Nanobody design against the molybdopterin synthase catalytic subunit

The target was the catalytic subunit of bacterial molybdopterin synthase, an enzyme of molybdenum cofactor biosynthesis.

Target sequence: MNRVTDDPIALEPLLTETADPSAGALVVFGGTVRDHHEGRRVAAIAYSAYRPMAERVLAELEAEVTERYGVQACRIVHRVGELAVGEESVVVVVRAAHRAEAFEAGRYAIDTLKVRAPFWKDEHYEDGTRAYQSGVPLAP

Starting nanobody: QLQLVESGGGLVQAGGSLRLSCTASGSTVMSGWFRQGPGKEREFVAVIISANGKTYYVDSVKGRFTISRDNAKNTLYLQMNSLKSEDTAVYYCAAKSDTPDGTTYWGKGTRVTVSS

Predicted complex (target, then binder):
Amino acid sequence: MNRVTDDPIALEPLLTETADPSAGALVVFGGTVRDHHEGRRVAAIAYSAYRPMAERVLAELEAEVTERYGVQACRIVHRVGELAVGEESVVVVVRAAHRAEAFEAGRYAIDTLKVRAPFWKDEHYEDGTRAYQSGVPLAP
Amino acid sequence: QLQLVESGGGLVQAGGSLRLSCTASGSTVMSGWFRQGPGKEREFVAVIISANGKTYYVDSVKGRFTISRDNAKNTLYLQMNSLKSEDTAVYYCAAKSDTPDGTTYWGKGTRVTVSS
């Protein structure tokens, strides 16, 4: 399964492909688009990425998490394109033997993703302005 | 809130060089450059990851552009050598601050024009 997708993230395929009889714990994290950002109301968020880099970084992170925590699976899917409020931008699935490493791995995965993965947000606010303006720069 | 200010754009002859600067008002975990040419979509140019110093470039600029960072000045640089007319664009700085939201901040852009 691709790690970067234009489509809504489907959780069930991720659960199926990570299933492991030796794993007694499952942790799922979902990041969703909120209706506000820095005191402003948000209509949508556009996510962009340079796909060759984004795919490589996510694959490296999955492998790193698996090795560091000894988990049976770590899978990360991030959506790109325009997302409405409430849509999931990222899903992390961890399968581990026990709950302690499952939670630790899941937390590490999302925290590290936030500082290492090259997904760039552009908030579209309800007043019609955006965090990034296409074309010739406009006054703030 | 992170503020980003670009500078260093201008008019340059093909084959020439320019260095762009982007000063951030605070620390960043990832910072990079995008560009938007006339009538085109914004495209990725280069990025540097603060934690490990790794850099990534779009293929069309590899070997000609170098991204670097001066941590003491909170300043990101893009050294652009062997400039071509297709490099003409407004160049935007982008950065992620060290916040739980993973917020992306964008500069207002600096114009680069490459003439033959």
């Amino acid at each position: 399964m691709n790690r970067v997708t234009d489509d809504p993230i489907a959780l069930e395929p991720l659960l199926t492909e990570t299933a492991d009889p030796s794993a007694g714990a499952l942790v799922v994290f979902g990041g969703t688009v909120r209706d506000h950002h820095e005191g402003r109301r948000v209509a949508a968020i556009a996510y962009s990425a340079y796909r060759p880099m984004a795919e490589r970084v996510l694959a490296e992170l999955e492998a790193e998490v698996t090795e560091r925590y000894g988990v049976q699976a770590c899978r990360i899917v991030h959506r790109v394109g325009e997302l409405a409020v409430g849509e999931e931008s990222v899903v992390v699935v961890v399968r581990a033997a026990h709950r302690a490493e499952a939670f630790e791995a899941g937390r590490y995965a999302i925290d590290t993703l936030k500082v290492r993965a090259p997904f760039w947000k552009d908030e579209h606010y309800e007043d019609g302005t955006r965090a990034y303006q296409s074309g010739v720069p406009l006054a703030p | 809130q992170l503020q980003l200010v670009e500078s260093g754009g201008g008019l340059v002859q093909a084959g020439g060089s320019l260095r762009l600067s982007c000063t951030a008002s605070g620390s960043t975990v990832m910072s990079g450059w995008f560009r938007q040419g006339p009538g085109k979509e914004r495209e990725f140019v280069a990025v540097i990851i603060s934690a490990n110093g790794k850099t990534y470039y779009v293929d069309s600029v590899k070997g000609r552009f170098t991204i670097s960072r001066d941590n003491a000045k909170n300043t990101l640089y893009l050294q652009m050598n062997s400039l071509k007319s297709e490099d003409t664009a407004v160049y935007y700085c982008a950065a992620k601050s060290d916040t739980p939201d993973g917020t992306t901040y964008w500069g207002k852009g600096t114009r680069v024009t490459v003439s033959s």

The site comprised the target's stretch from Lys114 to Lys121, running from helix through loop into strand, and neighbours including Arg34, His37, Tyr50, Met53 and Tyr132. Residues were numbered sequentially along each chain, without an antibody scheme. All structures and binding effects came from computation rather than measurement. Each round modified the best nanobody so far, the incumbent.

Round 1. Methionine in place of both Val29 and Val47, with leucine in place of Tyr56, was predicted to impair binding. Positions 29 and 56 still met the target's Val115 and Met53, respectively, while Met47 added target Pro118 to its contacts with Met53 and Trp120. These contacts did not explain the setback.

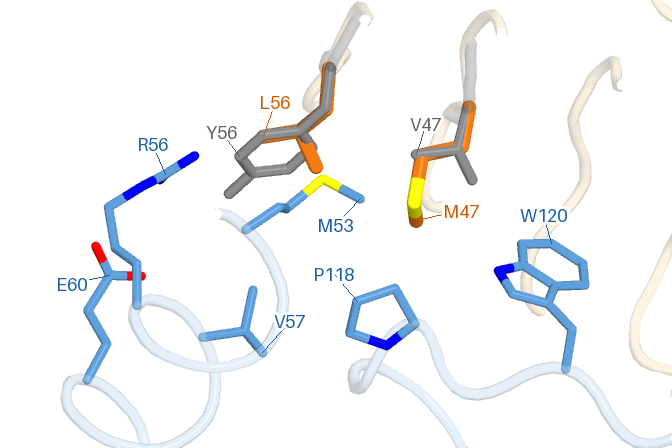
Methionine at 47 and leucine at 56 near target Met53, Pro118 and Trp120, with old side chains gray, new ones orange and target residues blue. Each close-up shows one of several predicted models, with close polar atoms joined by dashes; the text goes by what most predictions agree on, which may be fewer bonds.

Round 2. With methionine in place of Gly32, tryptophan in place of Lys96 and leucine in place of Asp98, interaction was predicted to be disfavoured. Lys96 had rested against target Trp120 and hydrogen-bonded to the backbone of Ala117 and Phe119. Trp96 and Leu98 only grazed the target, and Met32 found no lasting partner. The nanobody shifted and its Met30, Ala94 and Thr104 left Trp120, suggesting too much combined bulk.

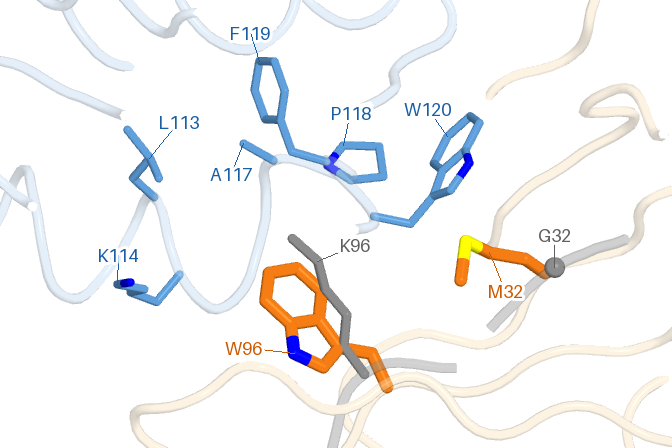
Tryptophan at 96 and methionine at 32 near target Ala117, Phe119 and Trp120.

Round 3. Once tryptophan stood in place of Val29, the modelled interaction was undermined. The ring kept target Val115 and reached Arg116, but the nanobody moved. Its Arg42 gained a salt bridge to target Asp122, while its Met30 lost Arg116 and Ala117 and its Lys96 lost the bond to Ala117. Accommodating the ring apparently cost more than it returned.

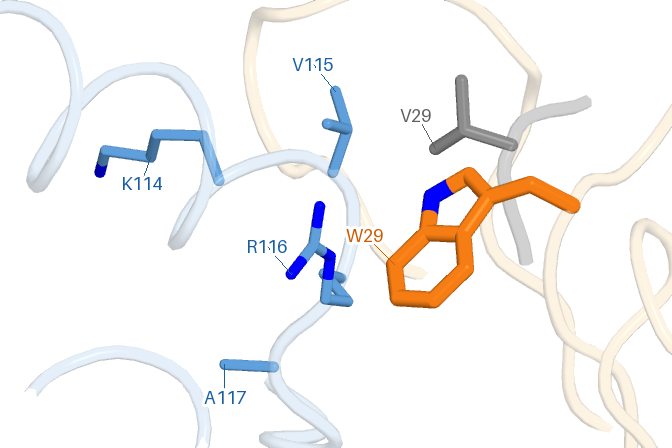
Tryptophan at 29 near target Val115 and Arg116.

Round 4. Relative to the incumbent, glycine in place of Asp101 left the predicted association about the same and was not kept. The hydrogen bond to target Lys121 came from the nanobody's backbone, so it survived removal of the side chain.

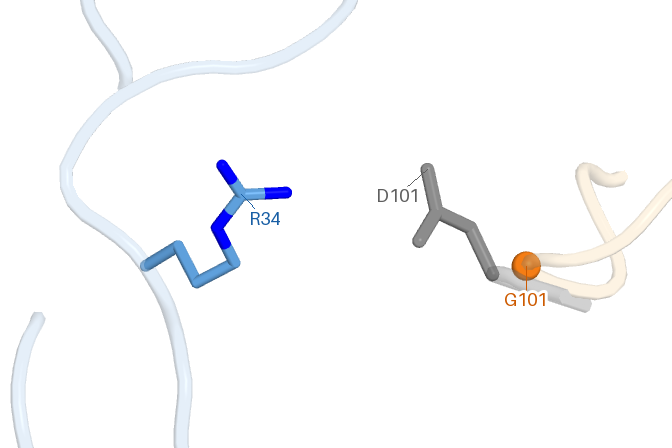
Glycine at 101 near target Arg34.

Round 5. Isoleucine in place of Lys96 was predicted to improve binding and was carried forward. The hydrogen bonds to the target's Ala117 and Phe119 disappeared, but contact with Trp120 remained, and nanobody Met30 traded Trp120 for Val115. A compact hydrophobic group may have suited the indole ring better than a charge that was costly to strip of water.

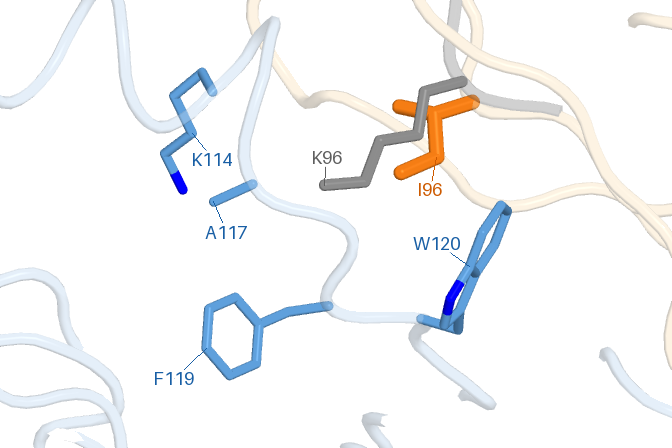
Isoleucine at 96 near target Ala117, Phe119 and Trp120.

Round 6. With leucine in place of Tyr56 and tyrosine in place of Thr104, interaction was expected to be strongly disfavoured. Tyr56 had touched target Met53, while Thr104 had lain against Trp120 and Lys121 and hydrogen-bonded to the latter's backbone. No reliable complex emerged, and the two substitutions' effects could not be separated.

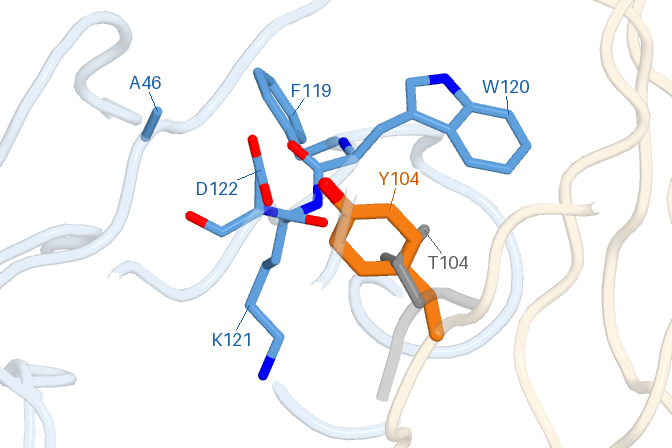
Tyrosine at 104, overlaid on the earlier design's pose, near target Trp120 and Lys121.

Round 7. Once phenylalanine was put in place of Val47 and glutamate in place of Asp101, the computed interaction was undermined. Phe47 retained target Met53, Pro118 and Trp120. Glu101 touched target His37 but lacked the salt bridge to Arg34 that Asp101 made in this incumbent. Nanobody Trp106 also lost its hold on Trp120 and Lys121. These losses seemingly outweighed a new salt bridge from nanobody Lys54 to target Glu60.

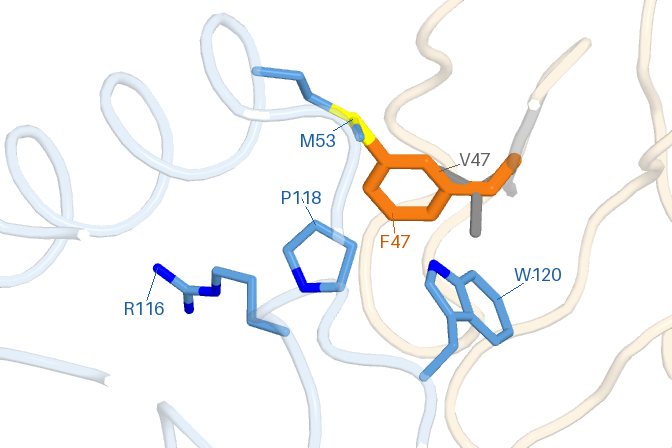
Phenylalanine at 47 near target Met53, Pro118 and Trp120.

Round 8. Relative to the incumbent, phenylalanine in place of Thr104 greatly weakened the predicted association. The nanobody could no longer be placed with confidence. Threonine had fitted against target Trp120 and bonded to the backbone of Lys121, so a large ring plausibly crowded that strand, as tyrosine may have done in round 6.

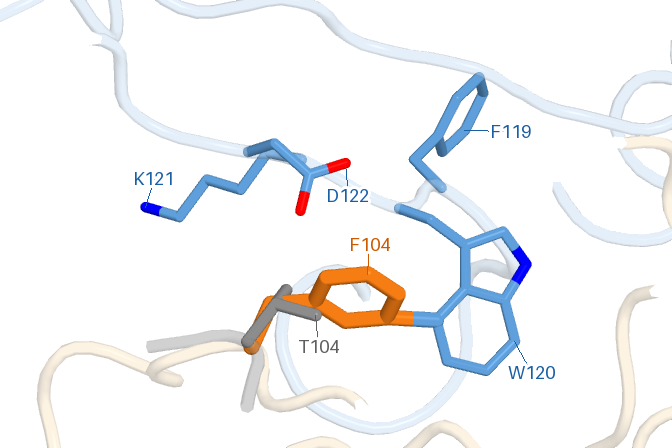
Phenylalanine at 104 near target Phe119, Trp120 and Lys121.

Round 9. Isoleucine in place of Met30 was expected to improve binding and joined the incumbent. It preserved methionine's contacts with target Val115 through Pro118 and added Trp120. The branched, less flexible side chain may have fitted this largely nonpolar patch more snugly.

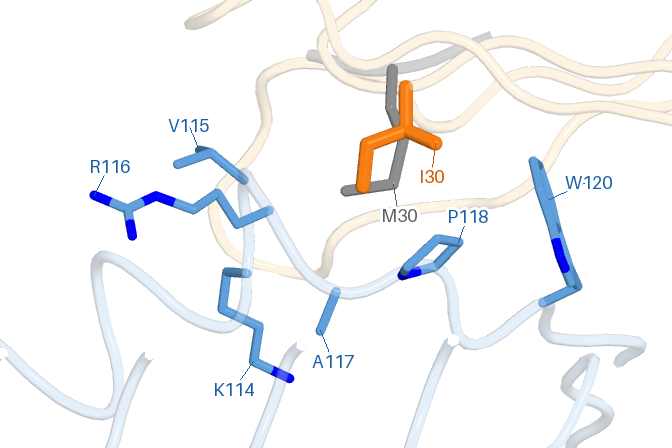
Isoleucine at 30 near target Val115, Pro118 and Trp120.

Round 10. With tyrosine in place of Ala94 and glutamate in place of Asp101, interaction was predicted to be disfavoured. Tyr94 added a hydrogen bond to alanine's contact with target Trp120, yet nanobody Ile30, Val47 and Ile96 all lost that ring. Glu101 again lacked the salt bridge to target Arg34. Either disruption could have contributed.

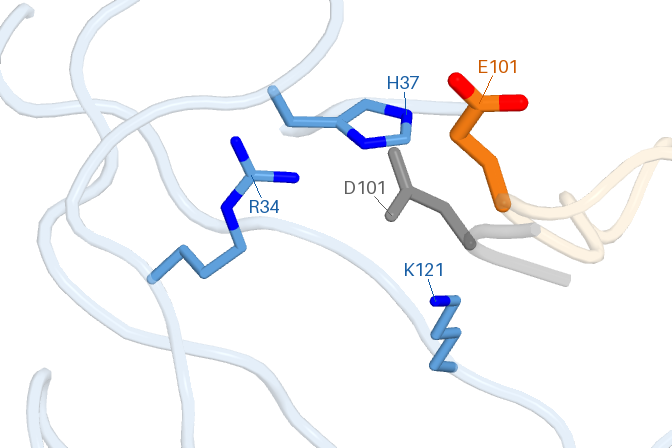
Glutamate at 101 near target Arg34, His37 and Lys121.

Round 11. Once methionine stood in place of Ser31, valine in place of Ala51 and asparagine in place of Gly102, the modelled interaction was strengthened, and all three were kept. Met31, like serine, only brushed target Trp120, and Val51 came just within reach of Val115 and Arg116. Whereas Gly102 had skimmed target Lys121, Asn102 lay against Lys114 and hydrogen-bonded to its backbone. This was the clearest new contact, though its contribution was not isolated.

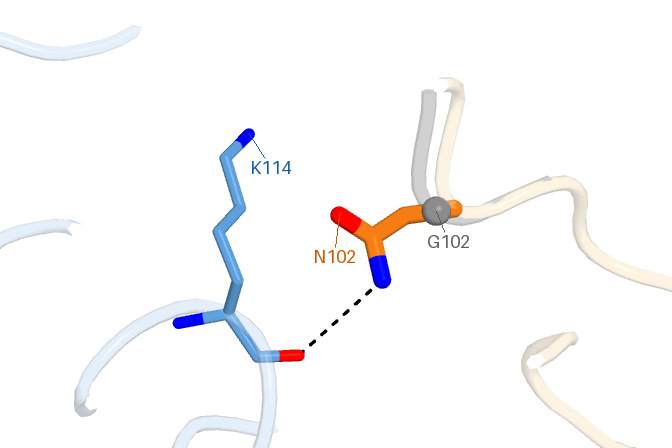
Asparagine at 102 near target Lys114.

Round 12. Relative to the incumbent, histidine in place of Ser50 and aspartate in place of Thr99 strengthened the predicted association, and both were retained. Neither position made sustained target contact before or after. Elsewhere, nanobody Gln36 and Asp101 gained hydrogen bonds to target Tyr132 and His37, respectively, while Asn102 lost its bond to Lys114. The benefit was presumably indirect.

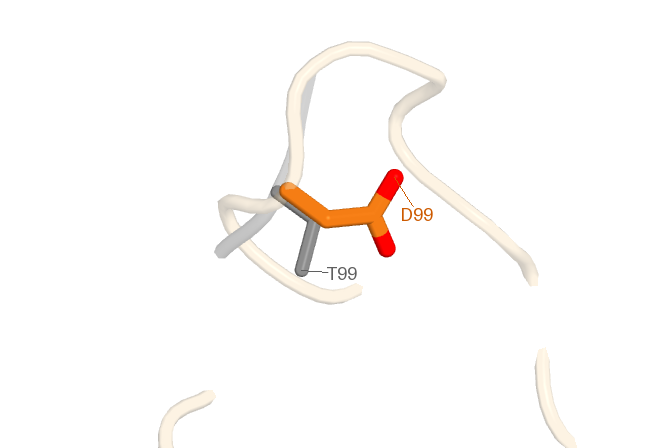
Aspartate at 99, with no target residue close enough to draw.

Round 13. Phenylalanine in place of Ala94 was predicted to impair binding. Position 94 still met target Trp120, nanobody Phe44 gained Met53 and Trp120, and Asn102 recovered its hydrogen bond. However, nanobody Ile30 lost Trp120, and Gln1 and Gln36 lost bonds to target Glu38 and Tyr132. As in round 10, a ring here appeared to disturb the surrounding fit.

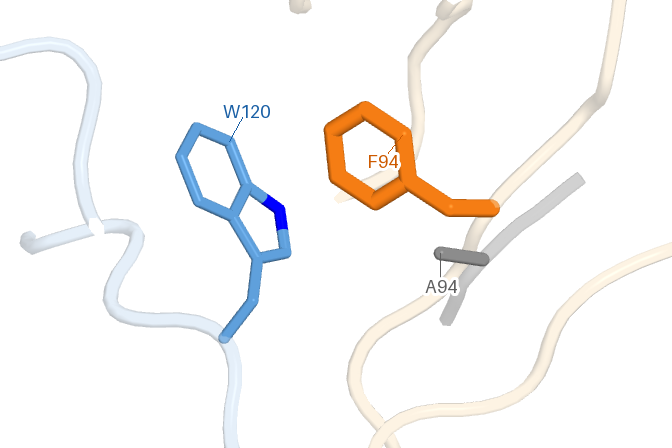
Phenylalanine at 94 near target Trp120.

Round 14. With glutamate in place of Gly32, interaction was expected to be strongly disfavoured. Glycine had lightly touched target Trp120, and the variant yielded no trustworthy binding arrangement. Glutamate likely forced both bulk and charge into a tight, nonpolar space.

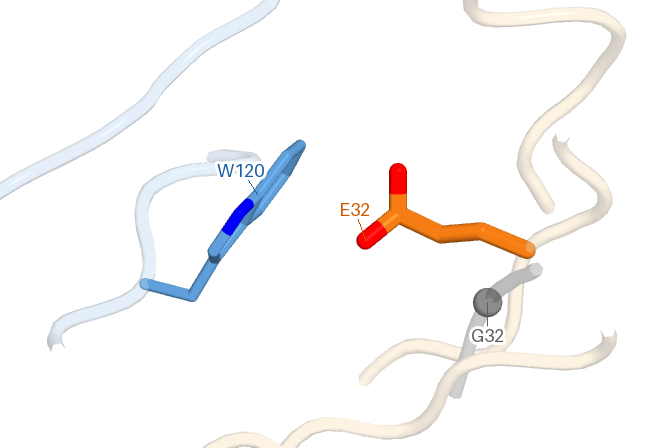
Glutamate at 32 near target Trp120.

Round 15. Once leucine was put in place of Ile30, methionine in place of Val47 and arginine in place of Val51, the computed interaction was severely undermined. Leu30 kept target Arg116 but lost Val115, Pro118 and Trp120, while Met47 kept valine's partners. Arg51 brought a positive charge close to Arg116. Nanobody Phe44 gained target Met53, but Gln36 lost its bond to Tyr132. Poorer packing and charge repulsion were both plausible causes.

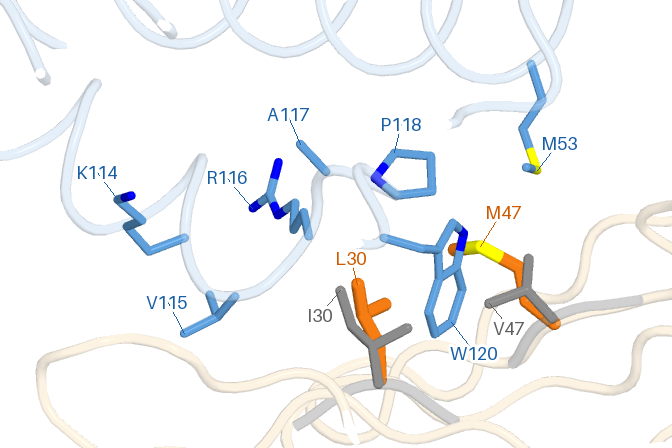
Leucine at 30 and methionine at 47 near target Met53, Arg116, Pro118 and Trp120.

The best design was that of round 12, predicted to bind far better than the starting nanobody. It carried Ile30, Met31, His50, Val51, Ile96, Asp99 and Asn102.

Final nanobody: QLQLVESGGGLVQAGGSLRLSCTASGSTVIMGWFRQGPGKEREFVAVIIHVNGKTYYVDSVKGRFTISRDNAKNTLYLQMNSLKSEDTAVYYCAAISDDPDNTTYWGKGTRVTVSS

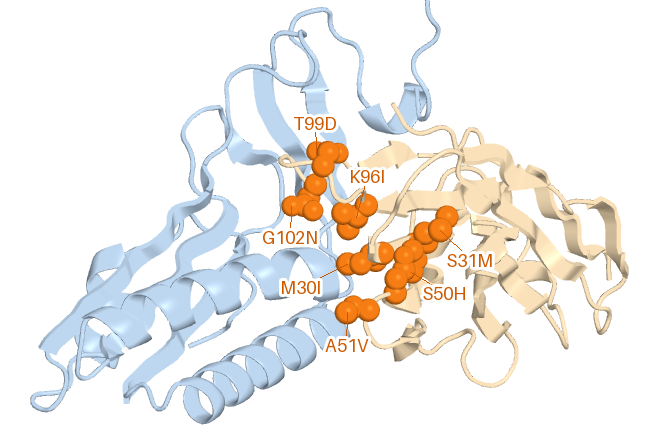
The whole final complex, with the target pale blue, the nanobody pale orange and side chains that differ from the start as orange spheres.

Overall, the predictions favoured a close hydrophobic fit around the target's Trp120 and Pro118. Isoleucine at nanobody positions 30 and 96 each helped as a single substitution, alongside the unchanged Phe34, Val47 and Trp106. Small residues were preferred next to Trp120: glycine at 32, alanine at 94 and threonine at 104, which also bonded to the target's Lys121 backbone.

Around this core, the favoured design set Val29 against target Val115, Tyr56 against Met53, and Phe44 and Val58 against Tyr50. Its Asp101 paired with target Arg34 and His37, although glycine had been tolerated there early on. The predictions argued against large rings at 29, 94 and 104, glutamate at 32 and, less certainly, a positive charge at 51 facing target Arg116. Added contacts generally did not pay when they came at the expense of existing ones around Trp120 and the loop before it.